Scientist: The target is a DUF11 domain-containing protein from Deinococcus. Everything said here about structure or binding is inferred by computation; none of it has been observed in an experiment.

Target sequence, possibly one domain of the protein: MARARVVRAFYLESRNAWAVEIDDLEGIVRAGQQATFTVAADNIGPYLILGVEFSDHLPERTSTVALMVQASRKRGLDRFIGGTVETTDPL

Starting nanobody, numbered sequentially: EVQLVESGGGLVQPGGSLRLSCVGSGRTSGIFAMGWYRQAPGQEPEFLARILNNGDATYADSVKGRFTISRDLAKSTVYLQMDYLKPEDTAVYYCNAYDNRLRNFAWGQGTQVTVSS

In silico complex, binder last:
């Protein structure tokens, strides 16, 4: 089980999935886990985590950590920016 | 802060092997990823391999099948096993570490690898 803050979220048409950038990660995330998102009183999920991506930019840029999350565009995960994501093992 | 020290570089003949080590010290608990890069004179730095704290490893196409990244989390240490070395692998090899809580990198000072007859 892991927990992180949602920094950015955007839908990738070519992958039919959301890229959810995170920071303040506590714990370990991996493909196959499920993601639940919370901001204020709103809660949505769970959604399958398809993968964990890390983008490394040399030498000037901070890298990003992103969860690839299987959810339709209309789920609007960008509404959860500033909120939290929690991960659980599959049922 | 994390400090990184590489070791294991040196001179080796074509076809030979080397094992690089990178030891982290200081505040290592937030490290999400550790990786290896190299830079030859007059060239851009080149990504080689990276391992995440979940064990997922990624390799550049140029080194797949020849290089293997591994780690010892208890020692905050990452390794690069380099096999079938070629003259083109001659470079300074750098280790880095990414902390997702601090959102910053730490870099080692580099270790020279020279592949020559």
């Amino acid at each position: 089980m892991a927990r992180a803050r949602v920094v950015r979220a955007f839908y990738l048409e070519s992958r039919n999935a959301w890229a959810v950038e995170i920071d303040d990660l506590e714990g370990i995330v991996r493909a196959g886990q499920q993601a639940t998102f919370t901001v204020a009183a709103d809660n949505i999920g769970p959604y399958l985590i398809l993968g964990v991506e890390f983008s490394d930019h040399l030498p000037e840029r901070t890298s990003t950590v992103a969860l690839m999350v299987q959810a339709s565009r209309k789920r609007g995960l960008d509404r959860f920016i500033g909120g939290t994501v929690e991960t659980t093992d599959p049922l | 802060e994390v400090q990184l020290v590489e070791s294991g570089g040196g001179l080796v003949q074509p076809g030979g092997s080397l094992r690089l080590s990178c030891v982290g010290s200081g505040r290592t608990s937030g490290i999400f990823a550790m990786g290896w890069y190299r830079q030859a004179p007059g060239q851009e730095p080149e990504f080689l391999a990276r391992i995440l704290n979940n064990g997922d490893a990624t390799y550049a196409d140029s080194v797949k099948g020849r290089f293997t990244i591994s780690r010892d989390l208890a020692k905050s240490t990452v390794y690069l096993q380099m096999d079938y070395l070629k003259p083109e692998d001659t470079a300074v090899y750098y280790c880095n570490a990414y902390d997702n809580r601090l959102r910053n990198f730490a870099w080692g000072q580099g270790t020279q690898v020279t592949v020559s007859s």

Take Asn100→Arg first. Asn100 is in the binder's CDR3, where its side chain hydrogen-bonds to the backbone of the target's Ile22, Asp24 and Leu25 and rests against Asp23. Does the variant gain or lose affinity compared with the best design so far, which is the start itself?

Colleague: It loses affinity, by a large predicted margin, so the start stands. The model can't settle on a trustworthy placement for Arg100. The target's acidic residues nearby might seem to welcome a positive charge, so size is the likelier problem: arginine is much bulkier than asparagine.

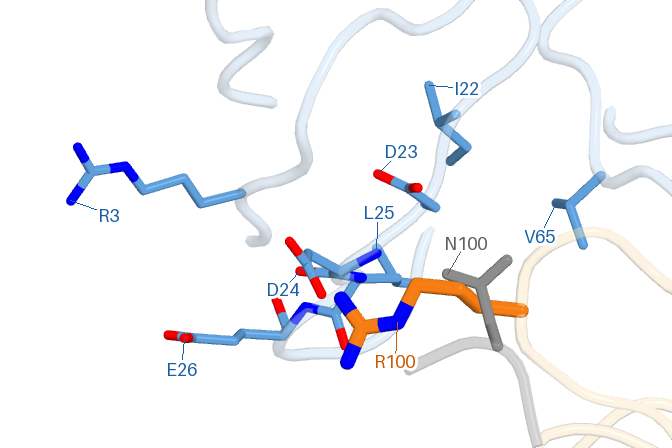
Asn100→Arg laid onto the earlier design's pose, old side chain gray, new one orange, and target residues including Asp23, Asp24 and Leu25 blue. The close-ups each come from a single predicted structure, whose polar contacts are dashed; some don't hold up in repeat predictions, and the text doesn't count them.

Scientist: Next, two CDR3 substitutions together: Tyr98→Lys and Phe105→Leu. Tyr98 contacts the target's Phe54, Ser63 and Val65 and hydrogen-bonds to the backbone of Ser63; Phe105 lies against Phe54, Asp56 and Ser63. Does this variant bind more tightly than the best design so far?

Colleague: No, far less tightly, according to the predictions, and the start is kept. Neither new residue gets a reliable placement. Lysine's charge probably suits the nonpolar surface of Phe54 and Val65 poorly, but the pair can't tell us how much Leu105 contributes.

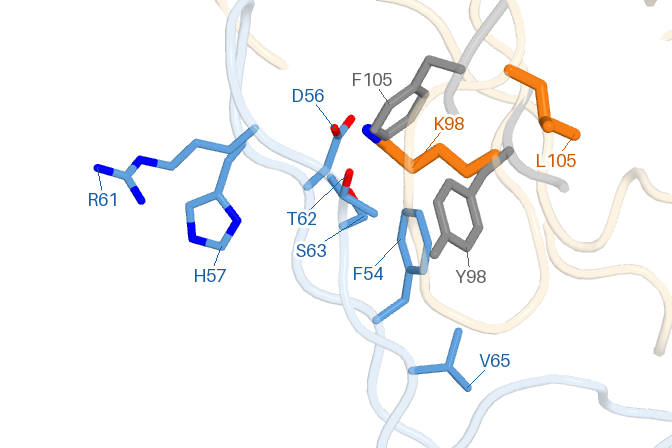
Tyr98→Lys and Phe105→Leu laid onto the earlier design's pose, with target residues including Phe54, Asp56, Ser63 and Val65.

Scientist: Now CDR2, with Arg50→Pro and Leu52→His. Arg50 touches the target's Phe54 and its side chain hydrogen-bonds to that residue's backbone; Leu52 also sits against Phe54. Would this be a step backward?

Colleague: Yes, a large one: binding is predicted to worsen greatly, and neither substitution is kept. The modelled position of both residues is unreliable. Proline's side chain cannot replace arginine's hydrogen bond, which may be part of the cost, though the two changes aren't separated.

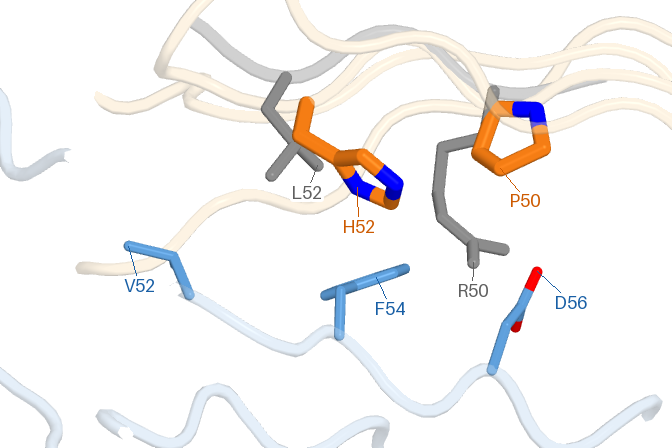
Arg50→Pro and Leu52→His laid onto the earlier design's pose, with the target's Val52, Phe54 and Asp56.

Scientist: Then Phe32→Thr in CDR1 with Arg101→Tyr in CDR3. Phe32 covers the target's Leu25, Phe54 and Val65. Arg101 contacts Asp24 and forms a salt bridge with Glu26. Is this a gain-of-affinity pair?

Colleague: No, it is expected to reduce affinity severely, so both original residues stay. Again there is no dependable pose. Threonine offers less nonpolar surface than phenylalanine, and tyrosine gives up arginine's charge; either loss could matter.

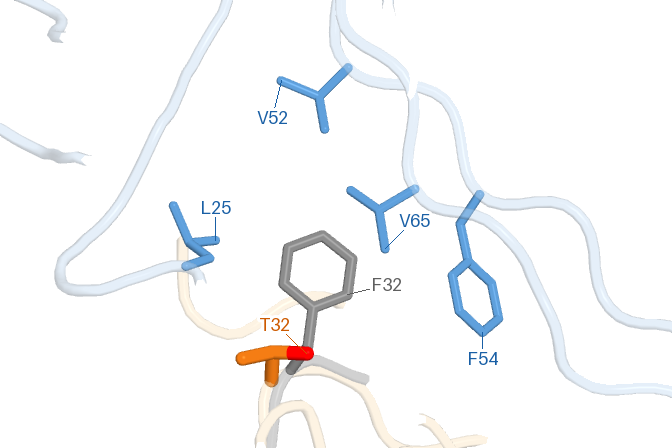
Phe32→Thr laid onto the earlier design's pose, with the target's Leu25, Val52, Phe54 and Val65.

Scientist: Back in CDR2, consider Leu52→Pro with Asn54→Ser. Leu52 meets the target's Phe54, and Asn54's side chain hydrogen-bonds to the backbone of Val29. Does the pair leave binding intact?

Colleague: Yes, and it is predicted to improve it. Both substitutions carry forward. Pro52 keeps the contact with Phe54, while Ser54 now touches Arg30 and hydrogen-bonds to it through its own backbone. Elsewhere, the binder's Pro45 reaches Leu58 and Tyr98 gains a hydrogen bond to Asp56. These new contacts may explain the gain, but credit can't be split between the two changes.

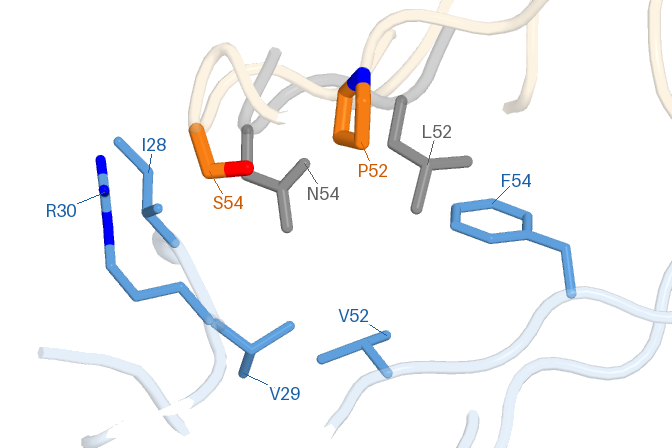
Leu52→Pro and Asn54→Ser, with target residues including Ile28, Val29, Arg30 and Phe54.

Scientist: What about Leu102→Thr in CDR3? Leu102 has no lasting contact with the target. Does that variant gain or lose affinity?

Colleague: It loses affinity, with a large predicted drop, so Leu102 stays. Thr102 doesn't touch the target either. The visible change is at Tyr98, which gives up Asp56, hydrogen bond included, and regains Val65. That may contribute, but it hardly accounts for so large an effect.

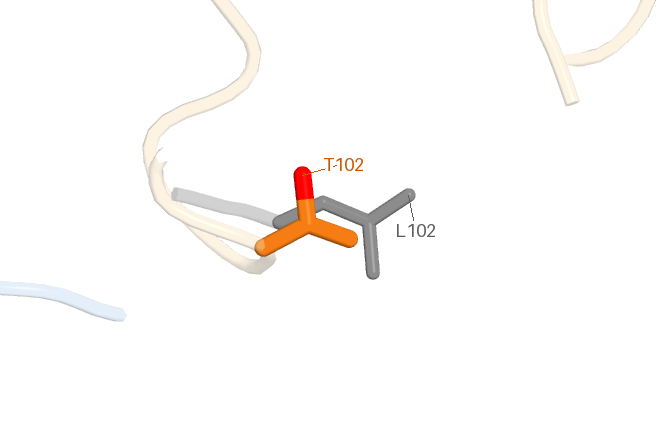
Leu102→Thr, with no target residue close enough to be drawn.

Scientist: Consider Phe32→Ile alone. Phe32 still covers the target's Leu25, Phe54 and Val65. Does the variant bind more tightly than the best design so far?

Colleague: Yes, more tightly, by prediction, and Ile32 is carried forward. It keeps Leu25 and Phe54 but loses Val65. Isoleucine is still nonpolar, which fits this greasy patch, yet the contacts don't show why it should beat phenylalanine.

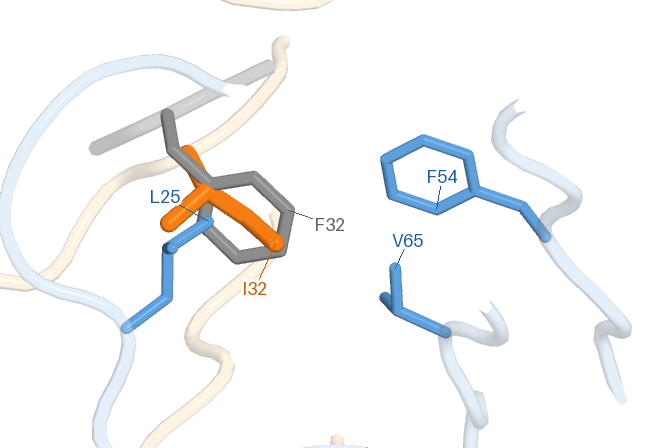
Phe32→Ile, with the target's Leu25, Phe54 and Val65.

Scientist: Now Arg101→Phe. In the best design so far, Arg101 merely grazes the target's Asp24. Would this be a step backward?

Colleague: Yes, binding is predicted to worsen greatly, so Arg101 remains. Phe101 finds the target's Ile28, nonpolar against nonpolar, but the whole pose shifts. Pro45 loses Leu58, and Asn100 loses Asp23 and its hydrogen bond to the backbone of Ile22. The new contact probably doesn't repay those losses.

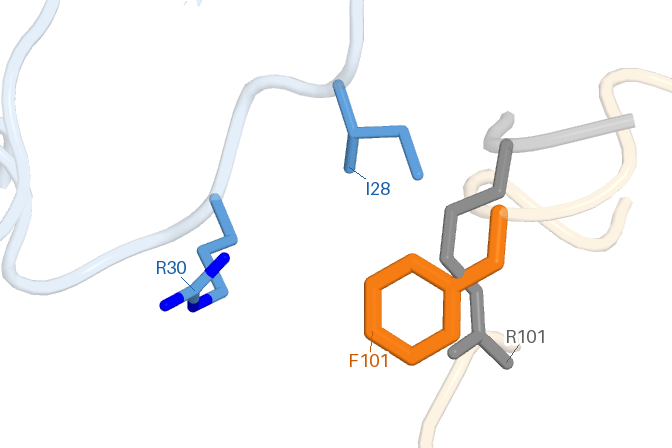
Arg101→Phe, the old binder laid onto the new pose, with the target's Ile28 and Arg30.

Scientist: Let me ask about Leu102→Thr again, now that Ile32 is in place. Leu102 still has no lasting contact with the target. Is it a gain-of-affinity substitution here?

Colleague: No, it is predicted to reduce affinity, though less drastically than before, and Leu102 stays. Thr102 remains off the target. Tyr98 again trades Asp56 for Val65, this time adding a hydrogen bond to the backbone of Ser63, and Phe105 loses Leu58. An indirect effect through these neighbors is plausible but unproven.

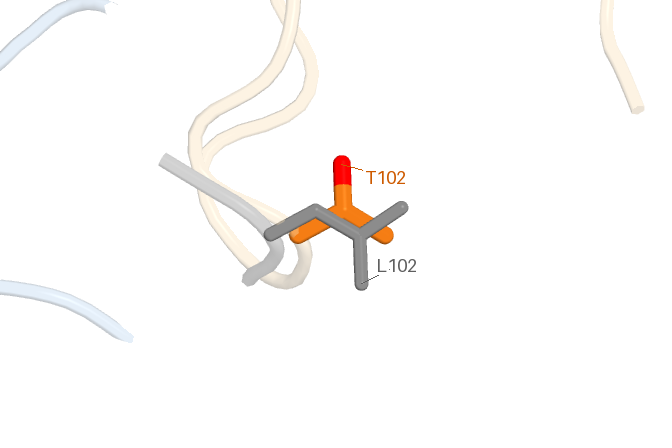
Leu102→Thr in the updated design, with no target residue close enough to be drawn.

Scientist: Then Tyr98→Ala with Phe105→Leu. Tyr98 touches the target's Phe54, Asp56 and Ser63 and hydrogen-bonds to Asp56. Phe105 touches Asp56, Leu58, Arg61, Thr62 and Ser63, and shares a backbone-backbone hydrogen bond with Arg61. Does the pair leave binding intact?

Colleague: No, it is predicted to impair binding, and neither change is kept. Ala98 only brushes Ser63. Leu105 keeps Asp56, Arg61 and the backbone bond. Alanine is too small to replace tyrosine's contacts, the likeliest cost, though Leu105 was changed too.

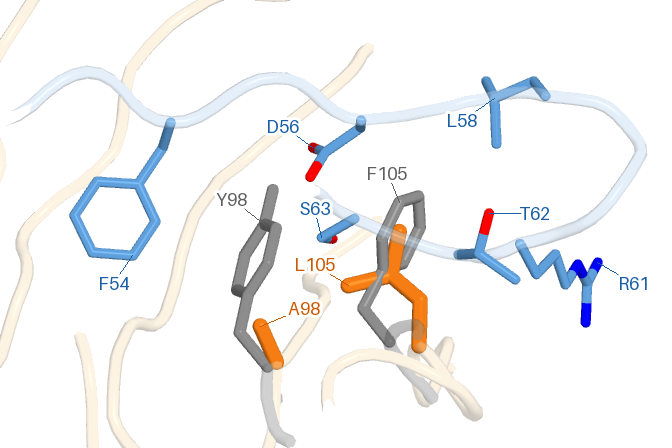
Tyr98→Ala and Phe105→Leu, with target residues including Phe54, Asp56, Arg61 and Ser63.

Scientist: Try Asn100→Tyr with Phe105→Leu. Asn100 hydrogen-bonds through its side chain to the backbone of the target's Ile22, Asp24 and Leu25, and touches Asp23 and Leu25. Phe105's contacts are as before. Gain or loss?

Colleague: A predicted loss, so the best design so far is unchanged. Tyr100 keeps only backbone-backbone hydrogen bonds, with Asp24 and Leu25, plus contact with Asp24. Leu105 holds Arg61 and Thr62. The binder's Arg103 also loses its salt bridge with Asp23. Tyrosine's bulk may be what displaces asparagine's bonding pattern, but the pair leaves that open.

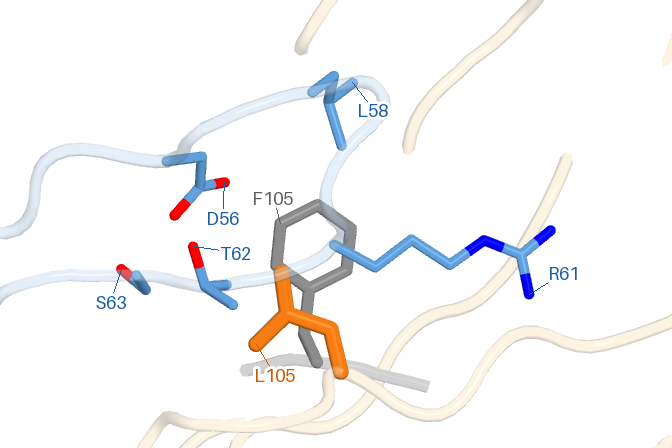
Phe105→Leu, with the target's Asp56, Leu58, Arg61, Thr62 and Ser63.

Scientist: Next, Gly30→Ser in CDR1 and Asn104→Glu in CDR3. Gly30 has no lasting target contact; Asn104 skims the target's Arg61, Thr62 and Ser63. Does this variant bind more tightly?

Colleague: No, much less tightly, by prediction, and both substitutions are dropped. Ser30 stays clear of the target, and Glu104 just grazes Arg61 despite their opposite charges. Tyr98 swaps Asp56 for Val65 and the backbone of Ser63, while Arg103 loses a backbone-backbone hydrogen bond with Ser63. Those shifts don't fully explain so large a loss.

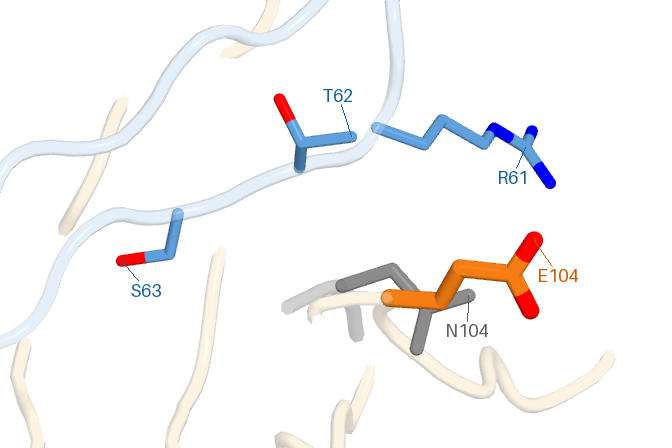
Asn104→Glu, with the target's Arg61, Thr62 and Ser63.

Scientist: And Asn53→Met in CDR2 with Asn104→His? Asn53 lies against the target's Ile28, while Asn104 skims Arg61, Thr62 and Ser63. Would that be a step backward?

Colleague: Yes, a large one in the predictions, so neither is kept. Met53 still meets Ile28, and His104 even gains contact with Arg61 and a side-chain hydrogen bond to its backbone. But Pro52 and Tyr98 both lose Phe54, and Tyr98 loses its hydrogen bond to Asp56. Losing that nonpolar contact probably outweighs the local gain.

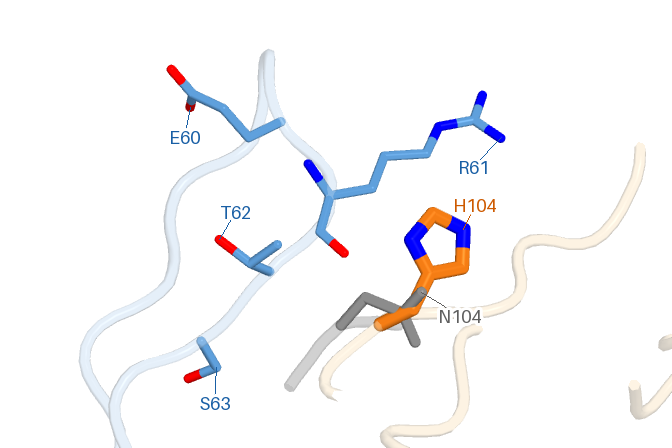
Asn104→His, with the target's Glu60, Arg61, Thr62 and Ser63.

Scientist: Now Phe105→Tyr alone. Phe105 touches the target's Asp56, Leu58, Arg61, Thr62 and Ser63, with the backbone-backbone bond to Arg61. Is it a gain-of-affinity substitution?

Colleague: No, the prediction is a large loss of affinity, and Phe105 stays. Tyr105 gains a hydrogen bond to Asp56 but loses Leu58, Thr62 and the backbone bond to Arg61. Ser54, Asn100 and Arg103 each lose a contact too. The added polar group seems to cost more than it brings.

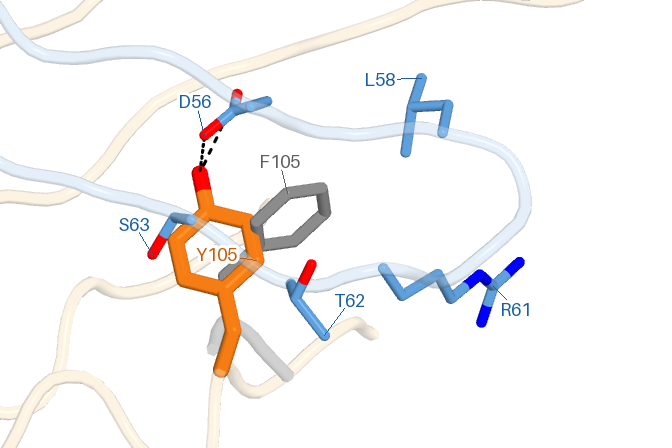
Phe105→Tyr, with the target's Asp56, Leu58, Arg61, Thr62 and Ser63.

Scientist: Consider Ile32→Asp with Ser54→Asp. Ile32 covers the target's Leu25 and Phe54; Ser54 sits against Arg30. Does the pair leave binding intact?

Colleague: No, it is predicted to impair binding severely, and both are rejected. No credible pose emerges. Asp54 could in principle suit Arg30, so the likelier culprit is a charged Asp32 facing a nonpolar patch, although the two weren't tested apart.

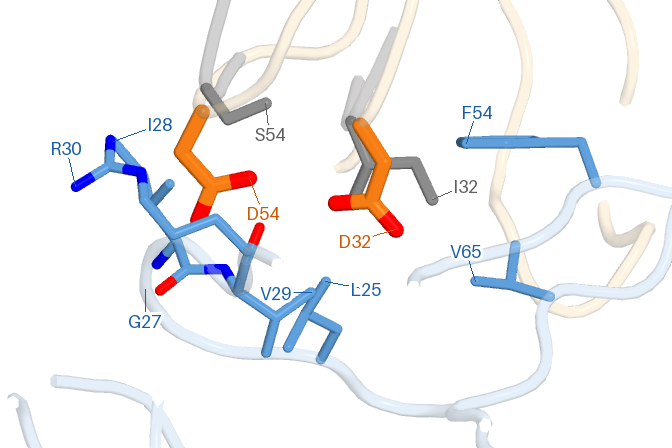
Ile32→Asp and Ser54→Asp laid onto the earlier design's pose, with target residues including Leu25, Arg30 and Phe54.

Scientist: Leu102→Thr once more, now with Phe105→Leu. Leu102 has no lasting target contact, and Phe105 has the broad set we've described. Gain or loss?

Colleague: A predicted gain in affinity, and both substitutions carry forward. Thr102 still doesn't touch the target. Leu105 keeps Asp56, Arg61, Thr62 and the backbone bond to Arg61, giving up Leu58 and Ser63. Ile32 regains Val65, while Tyr98 trades Asp56 for Thr64 and a hydrogen bond to the backbone of Ser63. Perhaps the smaller Leu105 accommodates Thr102, which did worse beside Phe105, but the contacts don't settle it.

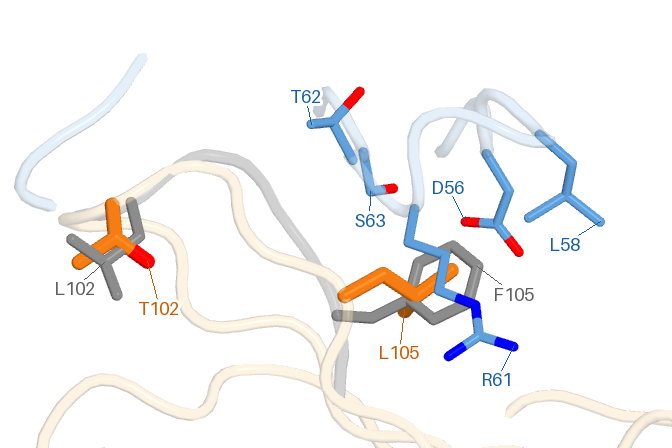
Leu102→Thr and Phe105→Leu, with the target's Asp56, Leu58, Arg61, Thr62 and Ser63.

Scientist: Then Arg101→Gly with Leu105→Gly. Arg101 just grazes the target's Asp24; Leu105 touches Asp56, Arg61 and Thr62 and has the backbone bond to Arg61. Does this variant bind more tightly?

Colleague: No, far less tightly, the predictions say, so Arg101 and Leu105 remain. Gly101 still grazes Asp24, but Gly105 only skims Arg61 and Ser63, and its backbone bond is gone. Tyr98 also loses hydrogen bonds to the backbone of Ser63 and Val65. With no side chain, Gly105 can't supply leucine's nonpolar contact, a probable part of the loss.

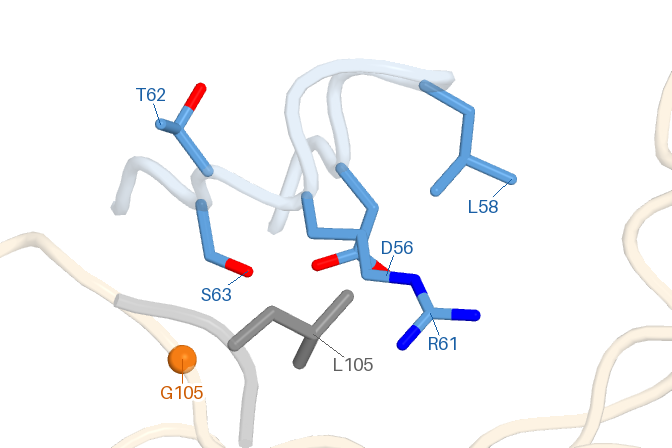
Leu105→Gly, with the target's Asp56, Leu58, Arg61, Thr62 and Ser63.

Scientist: And Asn100→His with Arg101→Tyr? Asn100 hydrogen-bonds to the backbone of the target's Ile22, Asp24 and Leu25 and touches Asp23; Arg101 grazes Asp24. A step backward?

Colleague: Yes, binding is predicted to worsen greatly, and neither is adopted. His100 keeps a side-chain hydrogen bond only to the backbone of Leu25, while touching Asp24 and Leu25. Tyr101 grazes Asp24 as arginine did. Histidine's different size and shape probably can't reproduce asparagine's bonds, though Tyr101 may share the blame.

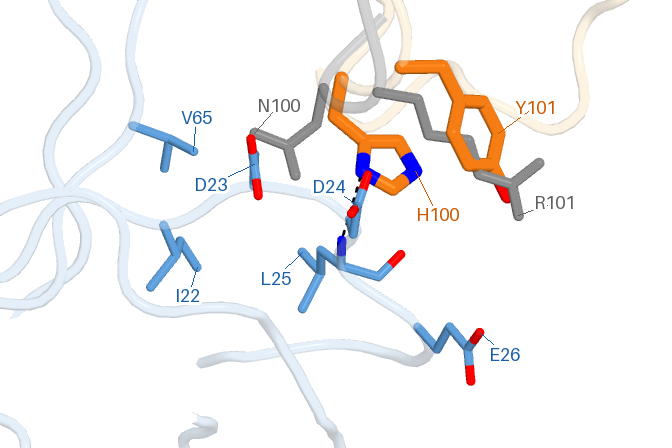
Asn100→His and Arg101→Tyr, with target residues including Ile22, Asp23, Asp24 and Leu25.

Scientist: So which design ends up best overall?

Colleague: The one carrying Phe32→Ile, Leu52→Pro, Asn54→Ser, Leu102→Thr and Phe105→Leu. It is predicted to bind far better than the start, with a confidently modelled interface.

Final design: EVQLVESGGGLVQPGGSLRLSCVGSGRTSGIIAMGWYRQAPGQEPEFLARIPNSGDATYADSVKGRFTISRDLAKSTVYLQMDYLKPEDTAVYYCNAYDNRTRNLAWGQGTQVTVSS

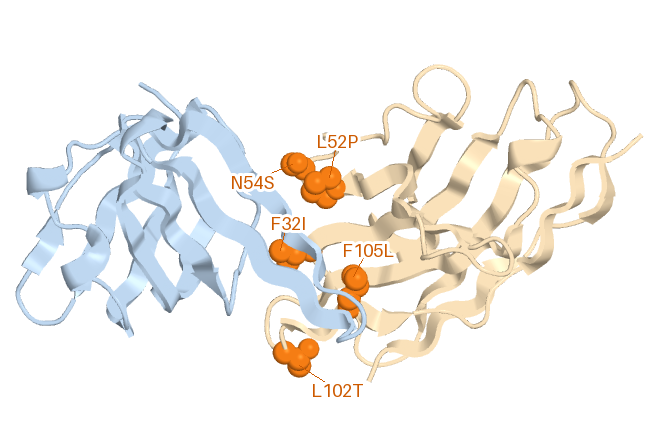
The whole final complex, target pale blue and binder pale orange, with the side chains that differ from the start as orange spheres.

Scientist: What does this target want from a binder?

Colleague: The predictions favor nonpolar contact around the target's Phe54, framed by precise hydrogen bonds. At position 32, choose a nonpolar side chain: isoleucine beats phenylalanine, while threonine and aspartate fail in pairs. Keep Tyr98, whose aromatic ring and hydrogen bonding serve Phe54 and the strand around Ser63; lysine and alanine both fare worse, again in pairs. Keep Asn100 for the backbone of Ile22, Asp24 and Leu25, since arginine alone fails, as do tyrosine and histidine with partners.

In CDR2, Pro52 and Ser54 work as a pair, and Arg50 is best kept: it is modelled in a salt bridge with Asp56, as is Arg103 with Glu21. Position 105 wants a nonpolar side chain, not tyrosine and probably not glycine. Leucine there is favored alongside Thr102, but its other pairings fail and it is untested alone.

Avoid replacing Arg101: phenylalanine alone is harmful, and tyrosine and glycine fail in company. Treat Asn104 cautiously too, as both paired changes there fail. And don't assume a residue off the target is free to change: Leu102→Thr hurts beside Phe105, yet belongs to a favored pair with Leu105.